# Substitutions in an Antibody Fv Against a 2'-5' RNA Ligase

The target is a 2'-5' RNA ligase from an unclassified Sphingopyxis.

Target sequence: MEPILRYFLGFQVAADRAGWLARRLPPTGDMFAQIQPHLHHLTLCTIAETALPHPFLRQRVAAALGGDLPAAATIPFGRIVARDMGVELVTVGSVSAIRTLCESLVARLAAQGIEPLHRKPGLRPHITLGYGACVFDPVPLAWSWTPHNLVLVESHVGHRRHRVLQSWGLPPPAQGLFDFMADELPAIRRAA

Starting Fv, with VH and VL each numbered sequentially: VH: EVQLVQSGAEVKKPGSSVKVSCKASGYTFTSYVIHWVRQAPGQGLEWIGEIIPRFGKPNYNQKFKDRATLTVDKSTSTAYMELSSLRSEDTAVYYCARTNDPNEPYEAFAIWGQGTLVTVSS VL: DIQMTQSPSSVSASVGDRVTITCKASQGISNYLAWYQQKPGKSPKLLIYAAHKLASGVPSRFSDSGSGTDFTLTISSLQPEDFATYFCQQSYSLPFTFGGGTKVEIK

This is the structural model for those sequences.
């Protein structure tokens, strides 16, 4: 049985928030496998899947993401839900900012001949908390997350291990840099 | 008005158990975590554990894991803390407390019960 | 467990004085710090959470500075109602732990 290496761009959940999420999981049955908190992440796109390490992937991705990067985006997480094959933290409200960020990154990759795998129209932002069948009503859990540390990760599928190949700092949102403008556009800050 | 109202003072012998109640009112009981903290006379505060009322899911300070039991009754909006195998050093005021914000990872105790004195003496 | 070391254990002060109380964590706790005030025979009262956020109804003379391991509660101009014991608390990891307390007394 050969290992599968999955390469993705995304954001890692900081250890303290991941531990907090783990404490807030509903009780689950014996068939549920919780993802270790240090592996909690949001995937923007999957770049490659290989049997062996990809010796030049980091350099190609770094070339594609050179120069000024798009601003960080806020992700409006709002519920823990049971899905067919696992438990996820999912968004409530507008995801247009994180989708625009994702599309900008994908466009840069495409300009360098890198086409993400399994790409679907419109990112569905989520953090997988565990695998296995579970049944429970959605649990409210609101977290507005603005991650700045974009990572390229080599995931060792089946071995529960991530290796960060490179990271990039995303600039703050324009709204955050000029916070005084929030007083002139208060309706934009509330999704309702 | 948000309130946590605890049961009255208790005097117990070593080796026995005590069960302290904490009745919540003025808010949605299942939305906030309930914590239990004690304070021995002249001492600081010591965290016993927490319980998530929606699920009845406790997390304990390892020091108390074998002796403390945290439960809830959602129908009466009441949390309970039971401490068994009591010793004289368990003499303390026991508090229940509610978190400030159910979504805030920077947990702090915004609402406290009035405290329950438990005295353990032979 | 994360140890929270508070100093001084007591301070004598007069109304109008600036009072500072320090709290040191045995490891980094980011901004997972709260401060409480407790008067004799009463439950603790939340003053500050998330290291720097003032709880509702708490006067602006209370403030915190610091992050990581070293935190300082400041009372900029001590008032008669401020004579109490003050505790810090970390919520970075379980078990949650408190400092030993600082008693602020009338000089």
């Amino acid at each position: 049985m050969e290992p599968i290496l999955r390469y993705f761009l995304g954001f890692q959940v900081a250890a303290d928030r991941a531990g907090w999420l783990a404490r807030r999981l509903p009780p689950t049955g014996d068939m549920f496998a919780q993802i270790q908190p240090h592996l909690h992440h949001l995937t923007l796109c999957t770049i490659a899947e290989t049997a062996l390490p990809h010796p030049f992937l980091r350099q190609r991705v770094a070339a594609a993401l050179g120069g000024d990067l798009p601003a960080a985006a806020t992700i409006p997480f709002g519920r823990i839900v049971a899905r067919d094959m696992g438990v996820e933290l999912v968004t409530v409200g507008s995801v247009s900012a994180i989708r625009t960020l994702c599309e900008s990154l994908v466009a840069r990759l495409a300009a360098q001949g890198i086409e993400p795998l399994h790409r679907k129209p419109g990112l569905r932002p989520h953090i997988t908390l565990g695998y296995g069948a579970c049944v429970f009503d959605p649990v409210p859990l609101a977290w507005s997350w603005t991650p700045h540390n974009l990572v390229l990760v080599e995931s060792h599928v089946g071995h529960r291990r991530h290796r960060v190949l490179q990271s990039w700092g995303l600039p703050p949102p324009a709204q955050g840099l000029f916070d005084f403008m929030a007083d002139e556009l208060p309706a934009i800050r509330r999704a309702a | 008005e948000v309130q946590l109202v605890q049961s009255g003072a208790e005097v117990k012998k070593p080796g026995s158990s005590v069960k302290v109640s904490c009745k919540a009112s003025g808010y949605t009981f299942t939305s906030y975590v309930i914590h239990w903290v004690r304070q021995a006379p002249g001492q600081g505060l010591e965290w016993i554990g927490e319980i998530i009322p929606r699920f009845g899911k406790p997390n304990y300070n390892q020091k108390f894991k074998d002796r403390a039991t945290l439960t809830v009754d959602k129908s009466t909006s009441t949390a309970y803390m039971e401490l068994s195998s009591l010793r004289s050093e368990d003499t303390a005021v026991y508090y229940c407390a509610r978190t400030n914000d159910p979504n805030e990872p920077y947990e702090a105790f915004a609402i406290w019960g009035q405290g329950t004195l438990v005295t353990v003496s032979s | 467990d994360i140890q929270m070391t508070q100093s001084p254990s007591s301070v004598s002060a007069s109304v109008g004085d600036r009072v500072t109380i320090t709290c040191k964590a045995s490891q980094g706790i980011s901004n997972y710090l709260a401060w409480y005030q407790q008067k004799p025979g009463k439950s603790p009262k939340l003053l500050i959470y998330a290291a720097h956020k003032l709880a509702s109804g708490v006067p602006s003379r209370f403030s915190d500075s610091g992050s990581g391991t070293d935190f300082t509660l400041t009372i900029s101009s001590l008032q008669p109602e401020d004579f109490a014991t003050y505790f810090c608390q970390q919520s970075y990891s379980l078990p949650f732990t408190f400092g030993g307390g600082t008693k602020v007394e009338i000089k």

All structures and binding effects described here are inferred by computation, not observed in experiments.

## 1. VH Arg54 to Lys

VH Arg54 only grazes target Val139 and Pro140. What happens when it becomes Lys?

Predicted binding is greatly reduced, and the variant has no reliable modelled pose. Since the charge is kept, arginine's reach or hydrogen bonding may matter, though such faint contacts hardly explain the loss.

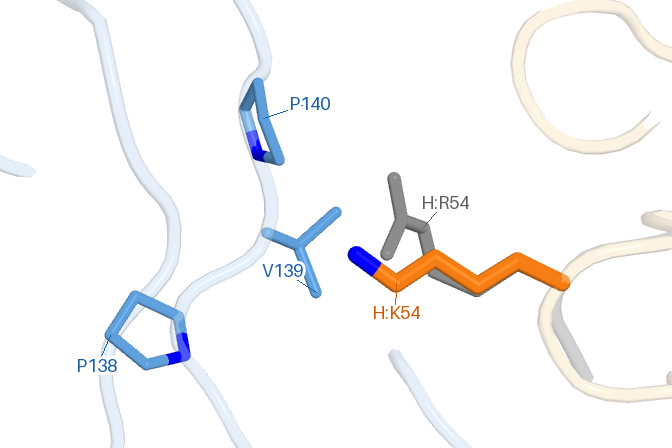
VH Arg54 to Lys, with the old side chain gray, the new one orange, and target Pro138, Val139 and Pro140 blue. In every panel, a dashed line is a polar contact in that particular model; the text follows the consensus of the predictions, so the two can differ.

## 2. VL Tyr92 to Arg

VL Tyr92 rests against target Asp16. How does Arg fare beside this acid?

The variant is predicted to bind worse than the incumbent, and its placement is uncertain. A possible charge pair apparently does not make up for the ring's packing.

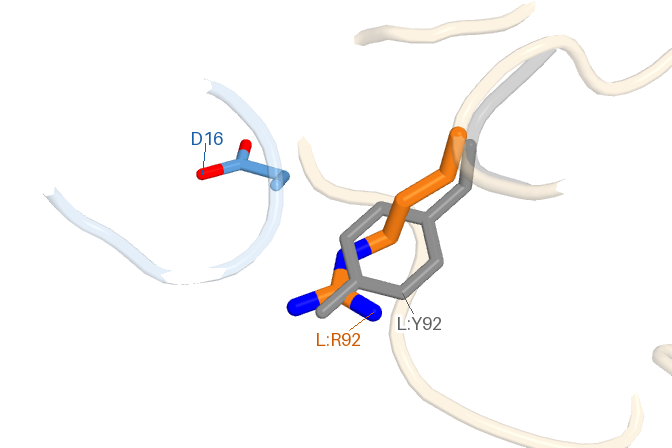
VL Tyr92 to Arg beside target Asp16.

## 3. VH Asn103 to Ser

VH Asn103 lies against target Ala142 and hydrogen-bonds to its backbone. What does a change to Ser do?

The predicted effect is strongly negative, with no dependable pose. Serine is also polar, but may be too short to make the same bond.

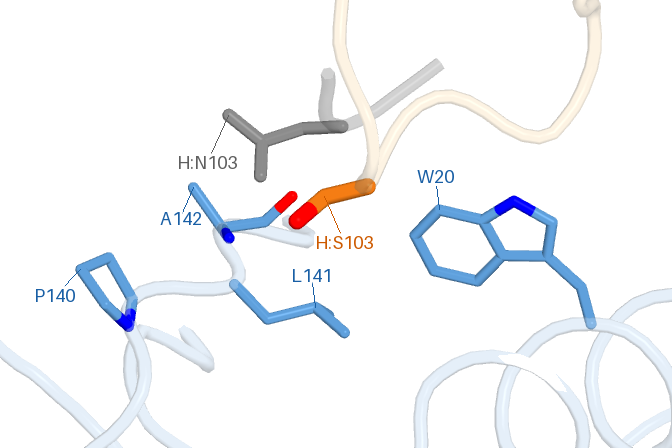
VH Asn103 to Ser, overlaid on the incumbent's pose, near target Trp20 and Ala142.

## 4. VH Ile52 to Tyr, Phe55 to Ile and Asn103 to Val

VH Ile52 touches target Arg24, VH Phe55 covers target Pro26, Pro27 and Val139, and VH Asn103 bonds to target Ala142. What if they become Tyr, Ile and Val, respectively?

Predicted binding is sharply reduced, and no clear arrangement emerges. Losing the ring at VH 55 or the amide at VH 103 could contribute, but the substitutions cannot be judged separately.

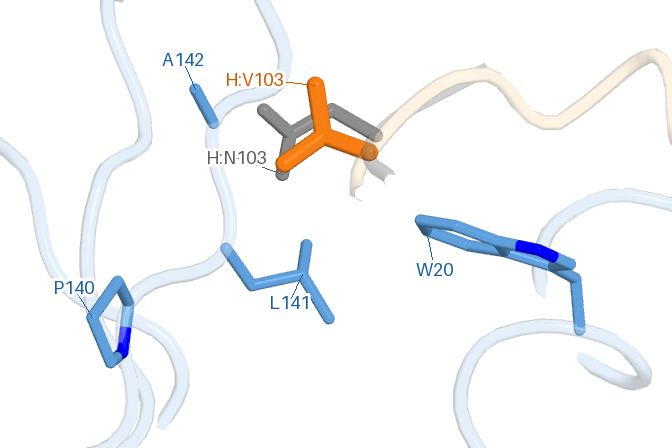
VH Asn103 to Val, overlaid on the incumbent's pose, near target Trp20 and Ala142.

## 5. VH Asn103 to Asp

Asp has nearly the shape of Asn. How does it serve in place of VH Asn103, against the backbone of target Ala142?

The predicted effect is negative, though less so than with Ser. The pose is again uncertain. The Asp side chain cannot donate a hydrogen bond, which this contact may require.

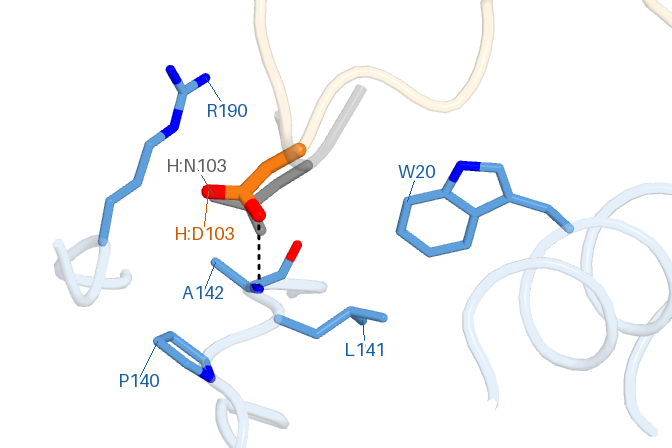
VH Asn103 to Asp with target Trp20, Ala142 and Arg190.

## 6. VH Asn103 to Tyr

What if VH Asn103 becomes Tyr, offering target Ala142 an aromatic ring instead of an amide?

This variant is predicted to bind far worse and cannot be placed with confidence. The rigid ring may fit poorly while also giving up the amide's hydrogen bond.

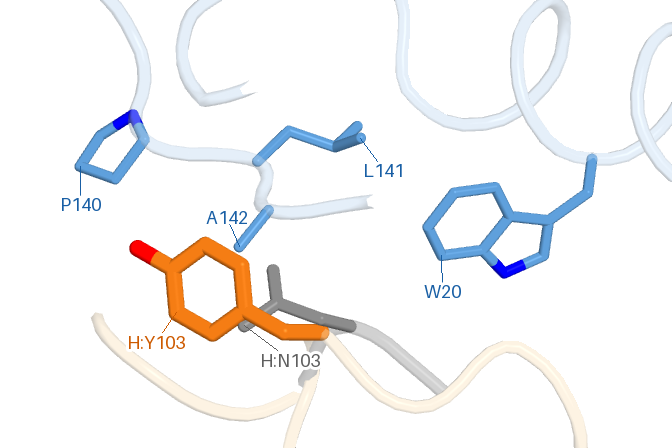
VH Asn103 to Tyr, overlaid on the incumbent's pose, near target Trp20 and Ala142.

## 7. VL Phe96 to Gln

VL Phe96 just brushes target Arg23. What comes of making it a polar Gln?

Predicted binding is essentially unchanged, so the starting design remains the incumbent. VL Gln96 makes no consistent target contact. Elsewhere, VH Val33 meets target Arg24, VH Glu104 pairs with target Arg17, and VH Glu107 hydrogen-bonds to target Trp20, without net benefit. The ring seems dispensable.

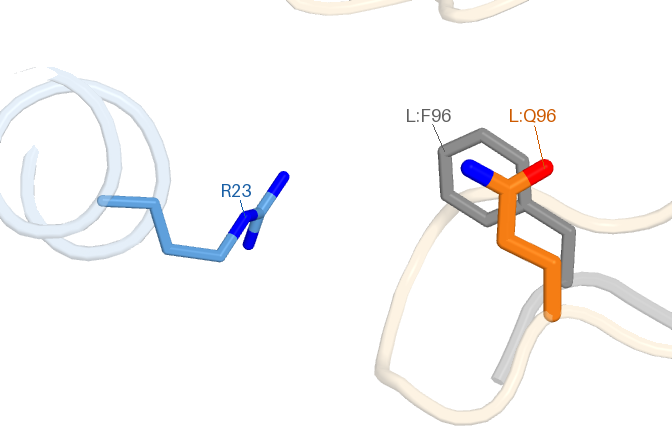
VL Phe96 to Gln near target Arg23.

## 8. VH Phe55 to Val

VH Phe55 sits on the nonpolar patch of target Pro26, Pro27 and Val139. How does Val compare?

Predicted binding is heavily reduced, with no settled pose. Valine is hydrophobic too, but probably too small to span the patch.

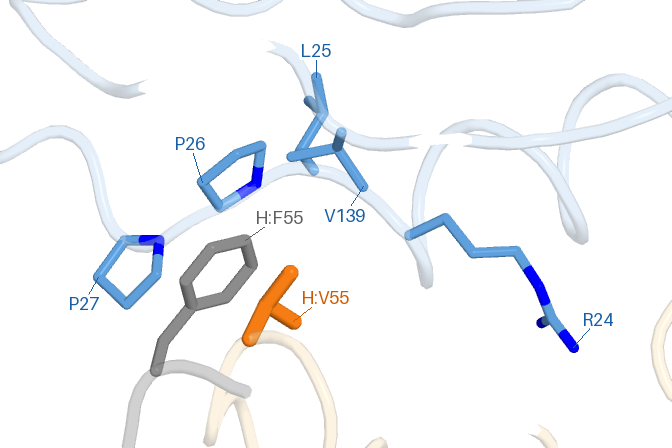
VH Phe55 to Val facing target Pro26, Pro27 and Val139.

## 9. VH Phe55 to Trp

And how does Trp compare with VH Phe55 on the same target prolines and valine?

Predicted binding is improved, and this variant becomes the incumbent. VH Trp55 keeps those contacts, extends to target Leu25 and Phe136, and hydrogen-bonds to the backbone of target Arg24. Its broad ring and NH donor likely suit a nonpolar surface edged by exposed backbone.

Nearby, VH Arg54 settles against target Val139 and VH Lys57 bonds to the backbone of target Ala22, while VH Ile52 loses its packing against target Arg24.

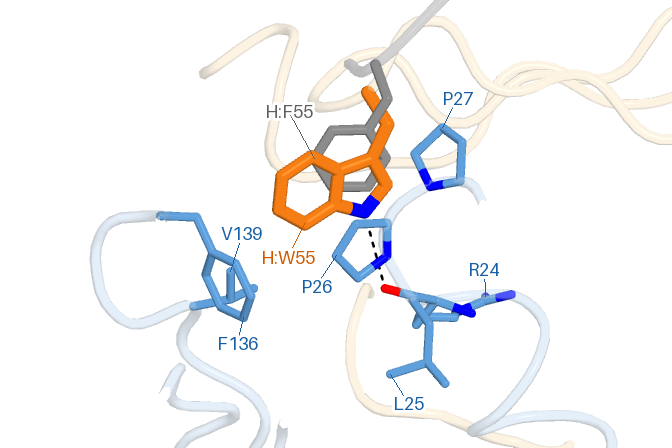
VH Phe55 to Trp with target Arg24, Leu25, Pro26, Pro27, Phe136 and Val139.

## 10. VH Asn103 to Arg

VH Asn103 still bonds to target Ala142. What does a long, positive Arg do here?

The predicted effect is strongly negative. VH Arg103 lies along target Pro140, Leu141 and Ala142, making a backbone-to-backbone hydrogen bond with the last, and VL Tyr32 gains a bond to target Arg17. These plausible contacts do not explain the drop.

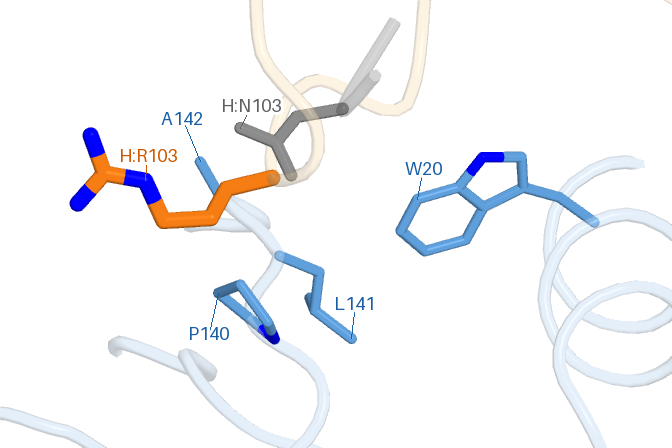
VH Asn103 to Arg beside target Pro140, Leu141 and Ala142.

## 11. VH Glu50 to Asp, Arg54 to Ile and Pro102 to Tyr

VH Glu50 forms a salt bridge with target Arg23, VH Arg54 leans on target Val139, and VH Pro102 skims target Trp20. What follows when they become Asp, Ile and Tyr, respectively?

The variant is predicted to bind much worse and has no trustworthy pose. A shorter acid may miss its partner, and losing proline may loosen the loop, but no single cause is isolated.

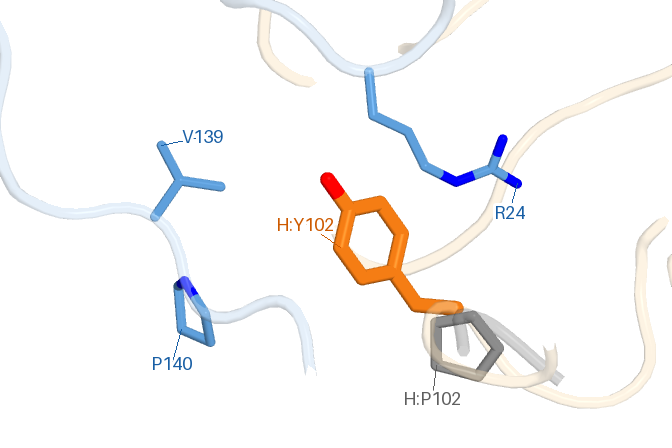
VH Pro102 to Tyr with target Arg24, Val139 and Pro140.

## 12. VH Glu104 to Gly

VH Glu104 makes only glancing contact with target Trp20. What happens when Gly removes its side chain?

Predicted binding is greatly reduced. The pose shifts, leaving VH Gly104 at the edge of target Arg17 and Trp20. VH Ile52 regains target Arg24 and VH Glu107 bonds to target Trp20, but VH Trp55 loses its hydrogen bond. Glycine may alter the loop and, through it, distant contacts.

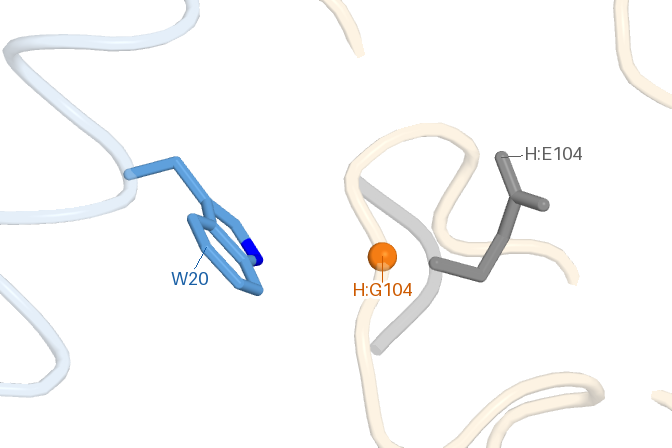
VH Glu104 to Gly near target Trp20.

## 13. VH Val33 to Asp

VH Val33 scarcely reaches target Arg24. What is the effect of Asp there?

The predicted effect is positive, and VH Asp33 joins VH Trp55 in the incumbent. The acid forms a salt bridge with target Arg24, probably making use of a charge that valine could not complement. Target Arg17 also gains a salt bridge with VH Glu104 and a hydrogen bond to the backbone of VH Asn103.

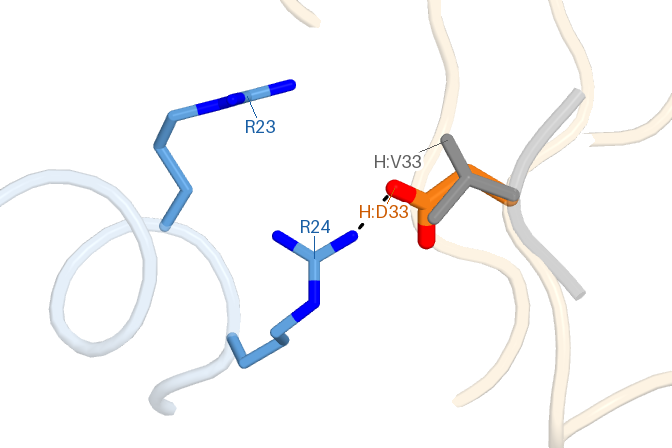
VH Val33 to Asp beside target Arg23 and Arg24.

## 14. VH Arg54 to Tyr, Asn103 to Trp and Glu104 to Lys

VH Arg54 touches target Val139, VH Asn103 bonds to target Arg17 and Ala142, and VH Glu104 pairs with target Arg17. How do Tyr, Trp and Lys fare in their respective places?

The variant is predicted to bind far worse. In a shifted pose, VH Tyr54 keeps target Val139, and VH Trp103 contacts target Arg24 and Val139 through Leu141. VH Lys104 only brushes the target, while VL Tyr32 bonds to target Arg17. The lost bonds to target Ala142 and Arg17 may matter, though the substitutions cannot be disentangled.

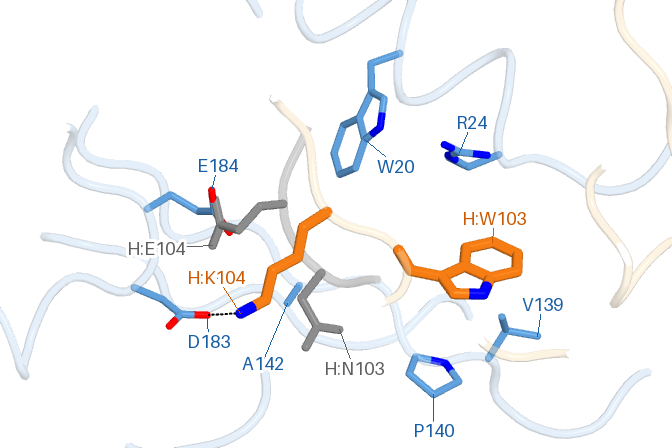
VH Asn103 to Trp and Glu104 to Lys, with the earlier binder overlaid on the new pose, near target Trp20, Arg24, Pro140 and Ala142.

## 15. VH Asn103 to Arg, VH Glu104 to Gly and VL Tyr32 to Asp

VH Asn103 and Glu104 both engage target Arg17, the former also holds target Ala142, and VL Tyr32 touches and hydrogen-bonds to target Asp16. What happens when they become Arg, Gly and Asp, respectively?

Predicted binding is improved, and all three substitutions are kept. The pose shifts. VH Arg103 lies along target Pro140 and Leu141 and bonds backbone to backbone with target Ala142, while VH Gly104 makes little contact. VL Asp32 forms a salt bridge with target Arg17, despite sitting against the like-charged target Asp16. VH Ile52 now meets target Arg23, and VH Arg54 bonds to the backbone of target Asp137.

Each VH substitution alone has a strongly negative predicted effect in the earlier incumbent. Perhaps VL Asp32 takes over the charge pairing of VH Glu104, freeing the loop to rearrange. However, it is never tried alone and VH Asp33 is now present, so the credit belongs to the combination.

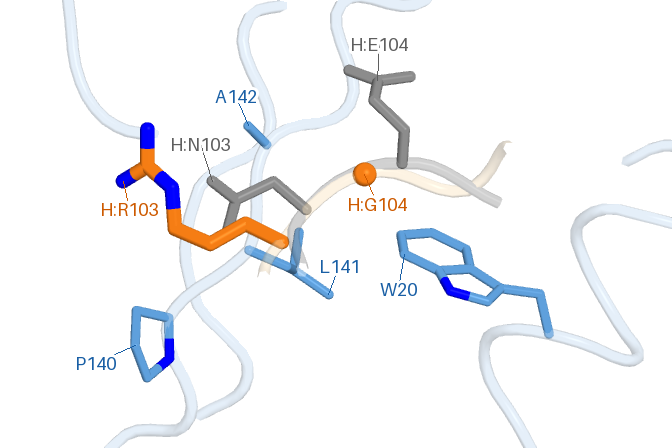
VH Asn103 to Arg and Glu104 to Gly, with the earlier binder overlaid on the new pose, near target Trp20, Pro140, Leu141 and Ala142.

## What the predictions favor

The best design is variant 15, carrying VH Asp33, Trp55, Arg103 and Gly104 with VL Asp32. It is predicted to bind far better than the start, through a confidently modelled interface.

Final sequence: VH: EVQLVQSGAEVKKPGSSVKVSCKASGYTFTSYDIHWVRQAPGQGLEWIGEIIPRWGKPNYNQKFKDRATLTVDKSTSTAYMELSSLRSEDTAVYYCARTNDPRGPYEAFAIWGQGTLVTVSS VL: DIQMTQSPSSVSASVGDRVTITCKASQGISNDLAWYQQKPGKSPKLLIYAAHKLASGVPSRFSDSGSGTDFTLTISSLQPEDFATYFCQQSYSLPFTFGGGTKVEIK

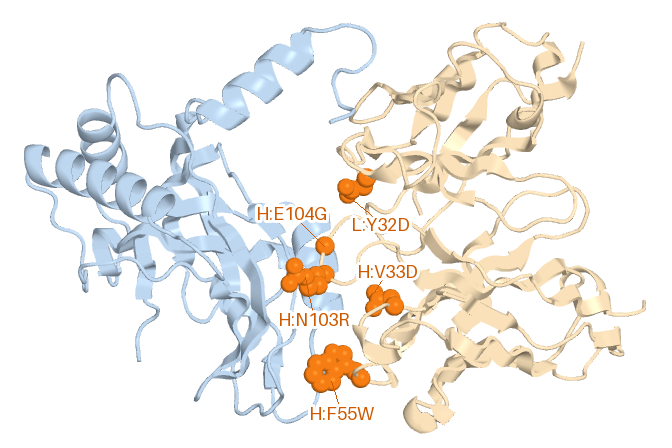
The final complex, with the target pale blue, the binder pale orange and side chains that differ from the start as orange spheres.

The predictions favor acids facing the target's helical arginines: VH Asp33 for target Arg24, VH Glu50 and Glu107 for target Arg23, and VL Asp32 for target Arg17. They also favor a large aromatic at VH 55, with Trp the best tried, over the patch around target Pro26, Pro27 and Val139.

Around these, VH Arg54, Lys57 and Arg103 hydrogen-bond to the target's backbone, VH Pro105 nestles against target Trp20 and Trp143, and VL Tyr92 covers target Asp16.

The predictions argue against a small side chain at VH 55, Lys at VH 54 and Arg at VL 92. They also disfavor every lone substitution tried at VH 103 or 104, where Arg and Gly are favored only together and alongside VL Asp32.